Design review of an antibody Fv against ThiS

The target was the thiamine biosynthesis protein ThiS from Actinomycetes.

Target sequence: MELTVNGDTVQIDGPVDVPKLLAHMGFPDRGIAVAVDGVVRPKTLWSEEIGDYSEIDVLTAVQGG

Starting Fv, numbered sequentially along each chain: VH: QVQLVQSGAEVKKPGASVKVSCKAFGYDFLVARIHWVRQAPGQGLEWVGWIAPVFGFTKYAQKFQGRVTMTRDTSISTAYMELSRLRSDDTAVYYCARQEKPRRRFTLGVWGQGTMVTVSS VL: DIQMTQSPSSVSASVGDRVTIACRASQDVYDLLNWYQQRPGKAPQLLIYAASNLQSGVPSRFSGSGSGTDFTLTINSLQPEDFATYYCQQSKSSLFTFGGGTKLEIK

Backbone model:
Amino acid sequence: MELTVNGDTVQIDGPVDVPKLLAHMGFPDRGIAVAVDGVVRPKTLWSEEIGDYSEIDVLTAVQGG
Amino acid sequence: QVQLVQSGAEVKKPGASVKVSCKAFGYDFLVARIHWVRQAPGQGLEWVGWIAPVFGFTKYAQKFQGRVTMTRDTSISTAYMELSRLRSDDTAVYYCARQEKPRRRFTLGVWGQGTMVTVSS
Amino acid sequence: DIQMTQSPSSVSASVGDRVTIACRASQDVYDLLNWYQQRPGKAPQLLIYAASNLQSGVPSRFSGSGSGTDFTLTINSLQPEDFATYYCQQSKSSLFTFGGGTKLEIK
Repeated sequence: MELTVNGDTVQIDGPVDVPKLLAHMGFPDRGIAVAVDGVVRPKTLWSEEIGDYSEIDVLTAVQGG
Repeated sequence: QVQLVQSGAEVKKPGASVKVSCKAFGYDFLVARIHWVRQAPGQGLEWVGWIAPVFGFTKYAQKFQGRVTMTRDTSISTAYMELSRLRSDDTAVYYCARQEKPRRRFTLGVWGQGTMVTVSS
Repeated sequence: DIQMTQSPSSVSASVGDRVTIACRASQDVYDLLNWYQQRPGKAPQLLIYAASNLQSGVPSRFSGSGSGTDFTLTINSLQPEDFATYYCQQSKSSLFTFGGGTKLEIK
């Protein structure tokens, strides 16, 4: 299946949920927010399936010092 | 009913900046990317970039990298494009357009009316 | 970046004529090719998406074909309102690019 993640095309074998996508992309599993097609998906819904051709935005927290 | 309404015409001097607004009506502003496309007088369409309103992520054409900044204010459903260090060849009509996904293919299906930006000394 | 080349750059035709406009991509864009119509003084409007699908409200005299790198827009039986500039645009990349345009003028 094909998705976009932060504007970049990603090919990944379905079915896909947020944890599988994050692992595939090498994103951390903490300090992040995920939106699917412009709708923020709370962590309690990360196990829900992501549809084909969805636009995914992943926001990571910046640890500053 | 879906509509994009842009700010009015601008006249600027070389070296200045311009910020064009694009207000969205009739849909959830967060669900779709807003693209910016410009057209110099008598010329074709030139893609500038897009903004994804939910987190404010952007992509810009290489030609504009470093001079363009796209932002949004989600509380008023408005996207902005700011172009700095203007030169005469930046004179153009600047359009905003909403990305759509008919049959899972990306298009620009709704366009603003355009904003004329004139850069002259 | 994916470059889009349109030909011809302009064409003169009469009401009732059939016109064909070509668009070529610098690399495979599959069917991810859109066509826009722009009438003088107006914003562009989506005409055809995914190479061959008509946007809602577009008359059936418009058709699109092609895949990969070579695409065609055909207008059968031109009407007065069809005299405009036509642009192809690829959406294979999230960095969209447009063709240079084809201006269709009344003969």

All structures and binding outcomes described here were computed, and none was measured.

Variant 1 made the edits VH F55->Y and VH F57->K in the starting design, which served as the reference. Computed binding went down sharply. In the reference, these CDR-H2 phenylalanines covered a largely nonpolar patch: VH F55 lay against target A33, V34, A35, V40, D57 and L59, and VH F57 against target N6, D57, V58 and L59. The variant could not be placed reliably on the target. A hydroxyl and a charge may have suited this patch poorly, though their effects could not be separated.

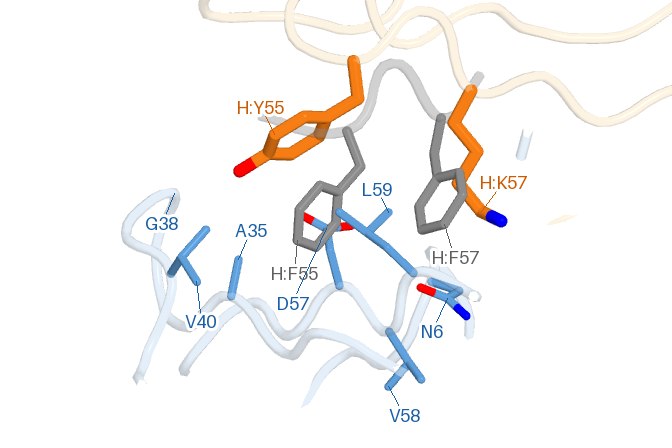
VH F55->Y and VH F57->K near target N6, A35, V40, D57 and L59, with old side chains in gray, new ones in orange and target residues in blue. In every panel, a dashed line is a polar contact in that particular model; the text goes by what most predictions agree on, which may be fewer bonds.

Variant 2 combined VH F55->T with VH Q99->R and was computed to be highly unfavorable. Threonine offered much less surface than the phenyl ring, while arginine replaced a CDR-H3 glutamine that had hydrogen-bonded to target E55. The modelled complex was too uncertain to show what either new residue did.

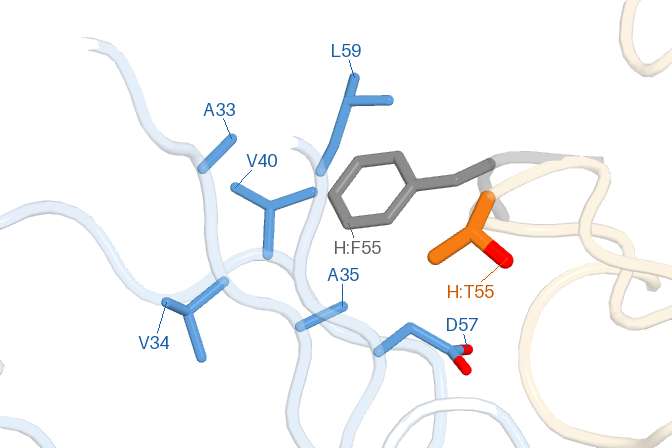
VH F55->T, overlaid on the reference pose, with target A33, V34, A35, V40, D57 and L59.

With VH R104->L and VH R105->H in CDR-H3, variant 3 left predicted binding essentially unchanged. Leucine gave up the salt bridge to target D52 but still rested against target Y53, and neither residue at VH 105 made a lasting contact. The salt bridge therefore seemed to contribute little. The edits were not kept.

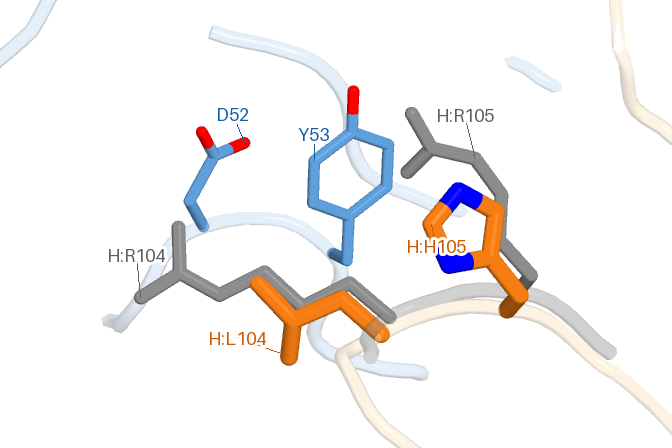
VH R104->L and VH R105->H beside target D52 and Y53.

Variant 4, VH V54->L with VL S94->T, was computed to be about neutral. In CDR-H2, valine had touched target A35, G38 and D57, whereas leucine met target G38 and V40, and neighboring VH F55 lost contact with target V34. In CDR-L3, threonine preserved the hydrogen bond to the target G7 backbone and added packing there. These conservative edits appeared to be tolerated, but the reference stayed the same.

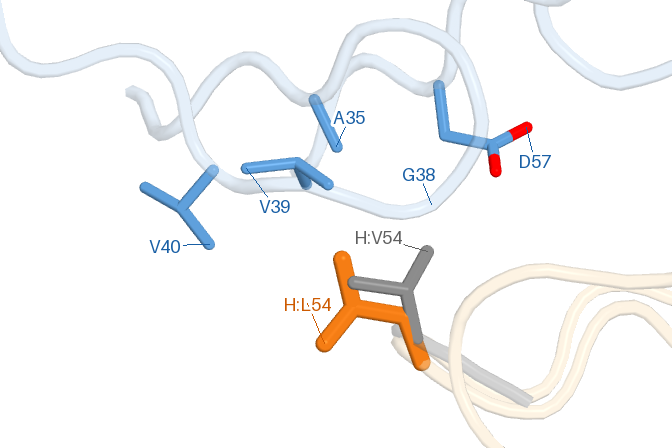
VH V54->L with target A35, G38, V39, V40 and D57.

Variant 5 carried VH A52->V and VH F57->I, and predicted binding was reduced. Valine pressed against target D57, which alanine had only grazed, but isoleucine hardly reached the target N6, D57, V58 and L59 surface that the ring had covered. The contacts of VH W50 with target G7 and VH V54 with target D57 also disappeared, as did the salt bridge from VH K59 to target D8. The pair seemed to loosen CDR-H2 as a whole.

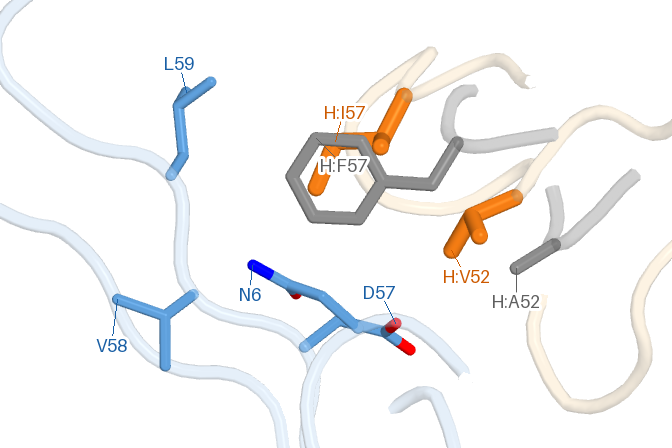
VH F57->I and VH A52->V near target N6, D57, V58 and L59.

In variant 6, VH F55->H and VH R104->W were expected to reduce affinity greatly. No dependable binding geometry emerged. Histidine is smaller and more polar than phenylalanine, and so was plausibly a poor match for the target's alanines and valines. The bulky tryptophan, replacing an arginine next to target D52 and Y53, may have contributed too.

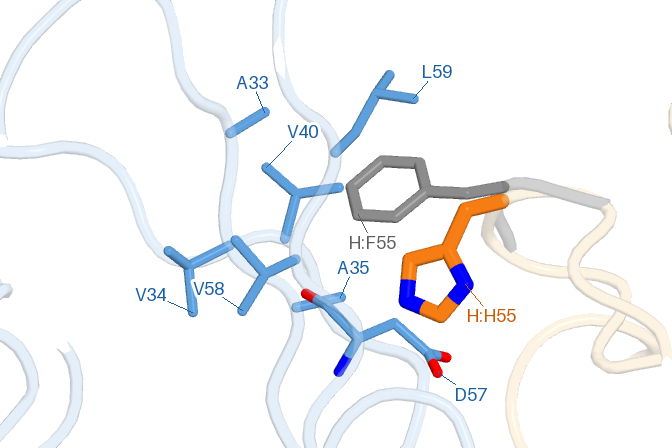
VH F55->H, superimposed on the reference pose, with target A33, V34, A35, V40 and L59.

Variant 7 introduced VH F106->R and VL S94->E, and computed binding went up. VH F106 in CDR-H3 had packed against target T4 and E55, while the arginine only brushed target E55. The glutamate exchanged serine's backbone hydrogen bond for packing against target T4 and G7. Elsewhere, VH K59 gained a hydrogen bond to the target G7 backbone, VH K101 settled against target E55, and VH F57 left target L59. A positive charge near this acidic surface may have helped, but the contacts did not single out either edit. This variant became the reference.

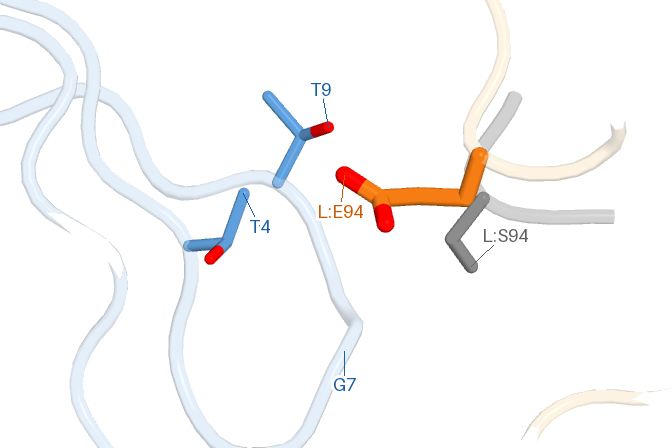
VL S94->E with target T4, G7 and T9.

Variant 8 paired VH A52->H with VH R104->N, and predicted binding was greatly reduced. Like the arginine in the new reference, asparagine hydrogen-bonded to the target D52 backbone and lay against target Y53. Histidine only skimmed target G38 and D57, much as alanine had skimmed the latter. The contacts did not explain a loss this large.

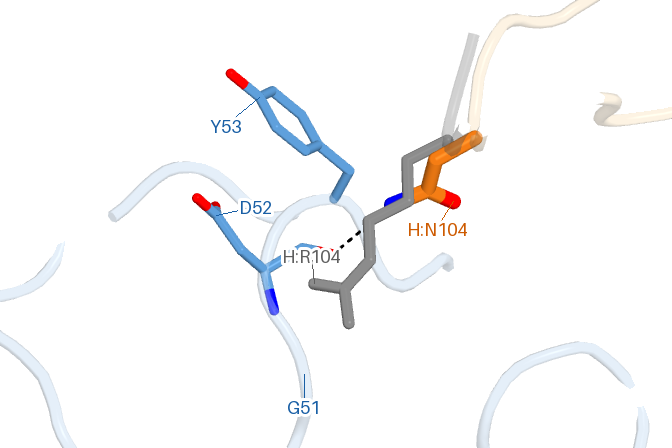
VH R104->N beside target G51, D52 and Y53.

The edits in variant 9, VH V31->T and VL L32->F, were together expected to enhance affinity. In CDR-H1, threonine stayed at the fringe of target D37, G38 and V39, as valine had. In CDR-L1, phenylalanine reached target Y53, where leucine had made no stable contact. VL K92 also gained a salt bridge to target E2, although VL E94 now sat near the like charge of target E55. The new aromatic contact was a plausible source of the gain, but it was not tested alone. Both edits were carried forward in the new reference.

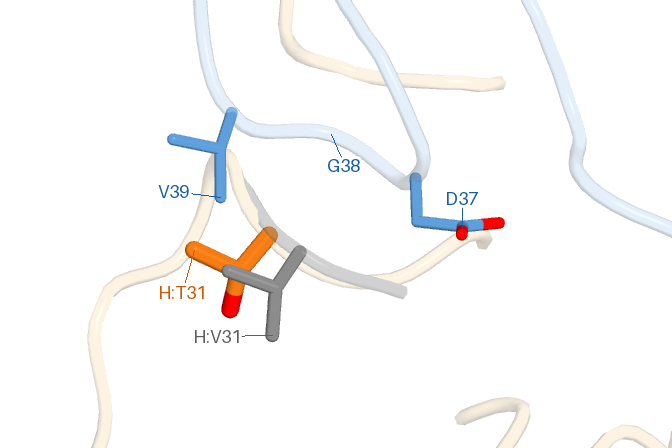
VH V31->T near target D37, G38 and V39.

Variant 10 joined VH A52->V to VH F55->E and was computed to be strongly unfavorable. Its position on the target was unresolved. In the old pose, glutamate would have put a negative charge on nonpolar side chains and next to target D57, probably a costly arrangement. The valine, also present in variant 5, could have added to the loss.

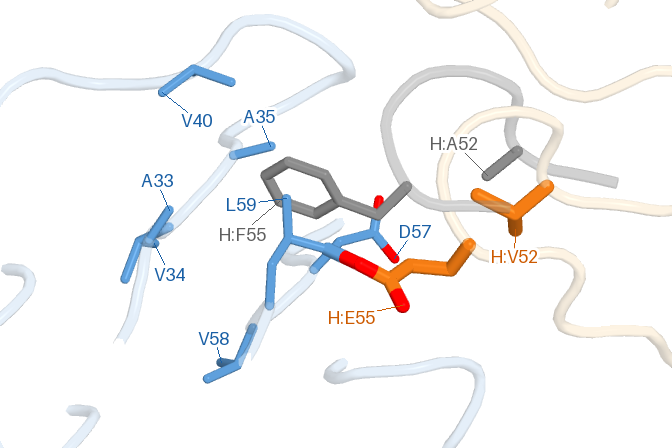
VH F55->E and VH A52->V with target A33, A35, V40, D57 and L59.

For variant 11, with VH T31->I and VH F55->I, computed binding went far down. VH 31 remained marginal to target D37, G38 and V39. Of the broad patch under VH F55, isoleucine retained only target D57, and VH F57 came away from target D57 and V58, while VH K59 gained packing against target G7. This suggested that hydrophobicity alone was insufficient at VH 55, and that the reach and flat face of the ring mattered.

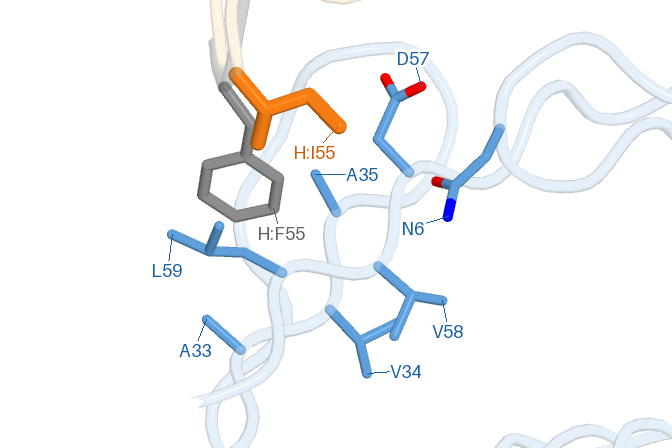
VH F55->I with target A33, V34, A35, D57 and L59.

Variant 12 made VH R33->Y and VH F55->R, a pair expected to hurt binding severely. In the reference, VH R33 of CDR-H1 had lain against target E55 and formed a salt bridge with it. Tyrosine could not supply that charge, and arginine at VH 55 brought a charge to a mostly nonpolar site. Either could have been responsible, and there was no trustworthy pose to distinguish them.

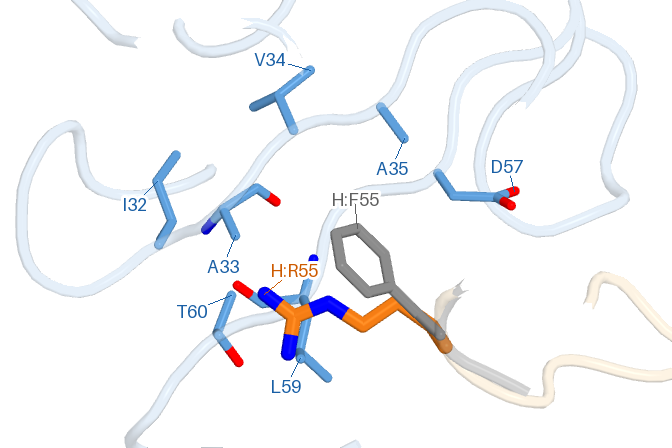
VH F55->R, overlaid on the reference pose, with target A33, V34, A35, D57 and L59.

Variant 13 restored two starting residues through VH R106->F and VL F32->L. Predicted binding was much reduced. In the reference, VH R106 by now formed a salt bridge with target E55, which phenylalanine could only rest against, and leucine lost the contact with target Y53. The contacts of VH K101 with target E55, VL K92 with target E2 and VL E94 with target T4 were weakened or lost, while VH F57 regained target L59 and VH R104 regained target Y53. The result supported the joint value of VH R106 and VL F32.

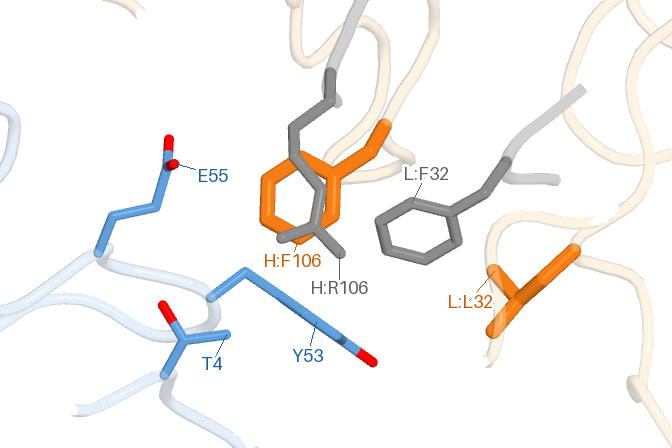
VH R106->F and VL F32->L near target T4, Y53 and E55.

In variant 14, VH F57->M and VH R104->I sent computed binding steeply down. Methionine touched target N6 and L59 but not target D57 or V58. Isoleucine abandoned the arginine's packing against target G51 and its hydrogen bonds to target S54 and the D52 backbone. VH K101 traded its salt bridge with target D37 for a backbone hydrogen bond, and lost its bond to target Y53 and its packing against target E55, while VH P102 came to touch target Y53. Disturbance of both CDR-H2 and CDR-H3 probably contributed.

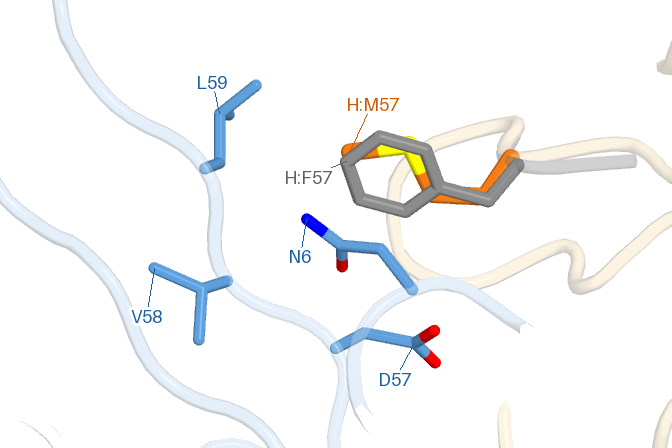
VH F57->M with target N6, D57, V58 and L59.

Variant 15, VH W50->T with VH K59->S, was computed to be very unfavorable. The tryptophan had packed against target G7, and the lysine had hydrogen-bonded to that residue's backbone and paired with target D8. Neither shorter side chain held on to the target, and the Fv shifted. New contacts appeared, including a salt bridge from VH R33 to target D57, but VH F57 left target N6 and VH K101 lost its salt bridge to target D37. Together, the original residues appeared to fix CDR-H2 against the target's G7 loop.

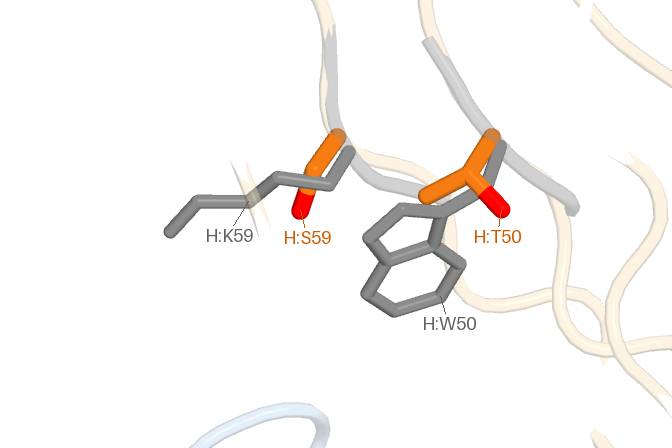
VH K59->S and VH W50->T, with the reference binder overlaid on the new pose and no target residue near enough to draw.

With VH V54->P and VH R106->Q, variant 16 was expected to reduce affinity substantially. Proline kept contact with target A35 and G38 but not D57, and glutamine turned the salt bridge to target E55 into a neutral hydrogen bond. Leucine at VH 54 had also lost target D57 without evident cost, so the missing charge or proline's constraint on the backbone seemed a likelier cause.

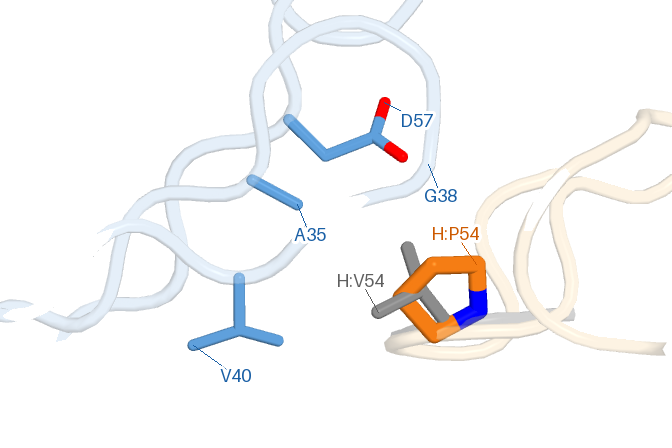
VH V54->P near target A35, G38, V40 and D57.

Variant 17 contained VH Q99->R and VH R104->G, and computed binding went down. VH R99 packed against target E55 and replaced a hydrogen bond with a salt bridge, but VH K101 lost its own bridge to that residue. Glycine dropped the contacts with target G51, D52 and S54 and merely grazed target Y53. VL E94 left target T4, although VH R33 gained a salt bridge to target D57 and VH F57 reached target L59. The added arginine may simply have displaced another partner of target E55, while glycine may have loosened the loop.

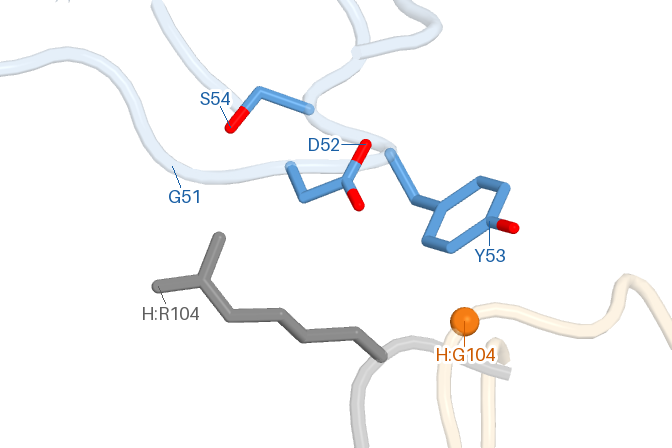
VH R104->G beside target G51, D52, Y53 and S54.

Variant 18 brought in VH V54->Y and VH K59->H, and predicted binding was reduced by a wide margin. Tyrosine touched target V40 in place of target A35, G38 and D57, while VH F55 lost target V34 and V40, as though crowded by its larger neighbor. Histidine lay against target G7 but supplied neither lysine's backbone hydrogen bond nor its salt bridge to target D8. Either edit could have accounted for the loss.

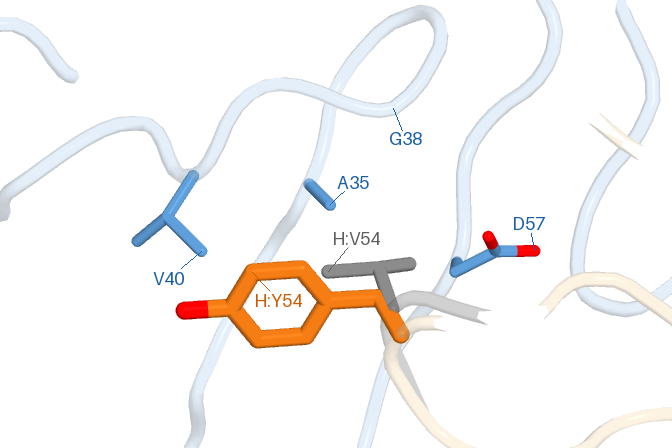
VH V54->Y with target A35, G38, V40 and D57.

The best design overall was variant 9, which carried VH V31->T, VH F106->R, VL L32->F and VL S94->E. Its predicted binding was greatly improved over the start, and its interface was modelled with confidence.

Final Fv: VH: QVQLVQSGAEVKKPGASVKVSCKAFGYDFLTARIHWVRQAPGQGLEWVGWIAPVFGFTKYAQKFQGRVTMTRDTSISTAYMELSRLRSDDTAVYYCARQEKPRRRRTLGVWGQGTMVTVSS VL: DIQMTQSPSSVSASVGDRVTIACRASQDVYDFLNWYQQRPGKAPQLLIYAASNLQSGVPSRFSGSGSGTDFTLTINSLQPEDFATYYCQQSKSELFTFGGGTKLEIK

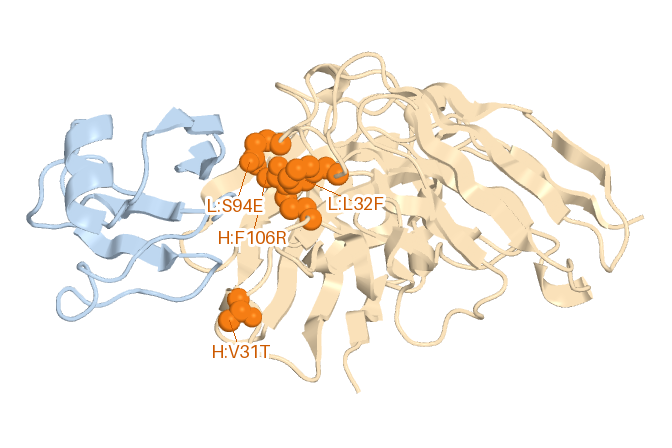
The final complex, with the target in pale blue, the binder in pale orange and the side chains that differ from the start as orange spheres.

The predictions favored phenylalanine at VH 55 and VH 57, over the strands around target A33 to A35 and D57 to L59. Every variant that replaced either ring had lower computed binding, though each also carried a second edit. Beside the rings, they favored alanine at VH 52 and a modest aliphatic residue, valine or leucine, at VH 54. At target G7 and D8, the preferred partners were the large ring of VH W50 and the long, positive side chain of VH K59.

On the acidic side of the site, the predictions favored VH R33, K101 and R106 with a neutral VH Q99 around target E55, with VH K101 also reaching target D37. They also favored an aromatic VL F32 against target Y53 and a positive VL K92 near target E2. VH T31 and VL E94 arrived in favorable pairs, but their individual worth remained unknown. VH 104 and 105 tolerated leucine and histidine in the starting design, although every other variant edited at VH 104 had lower predicted binding. The computed results argued against polar, charged or smaller replacements for the CDR-H2 rings, bulky residues next to them, and edits that removed positive charge facing target D8 or E55.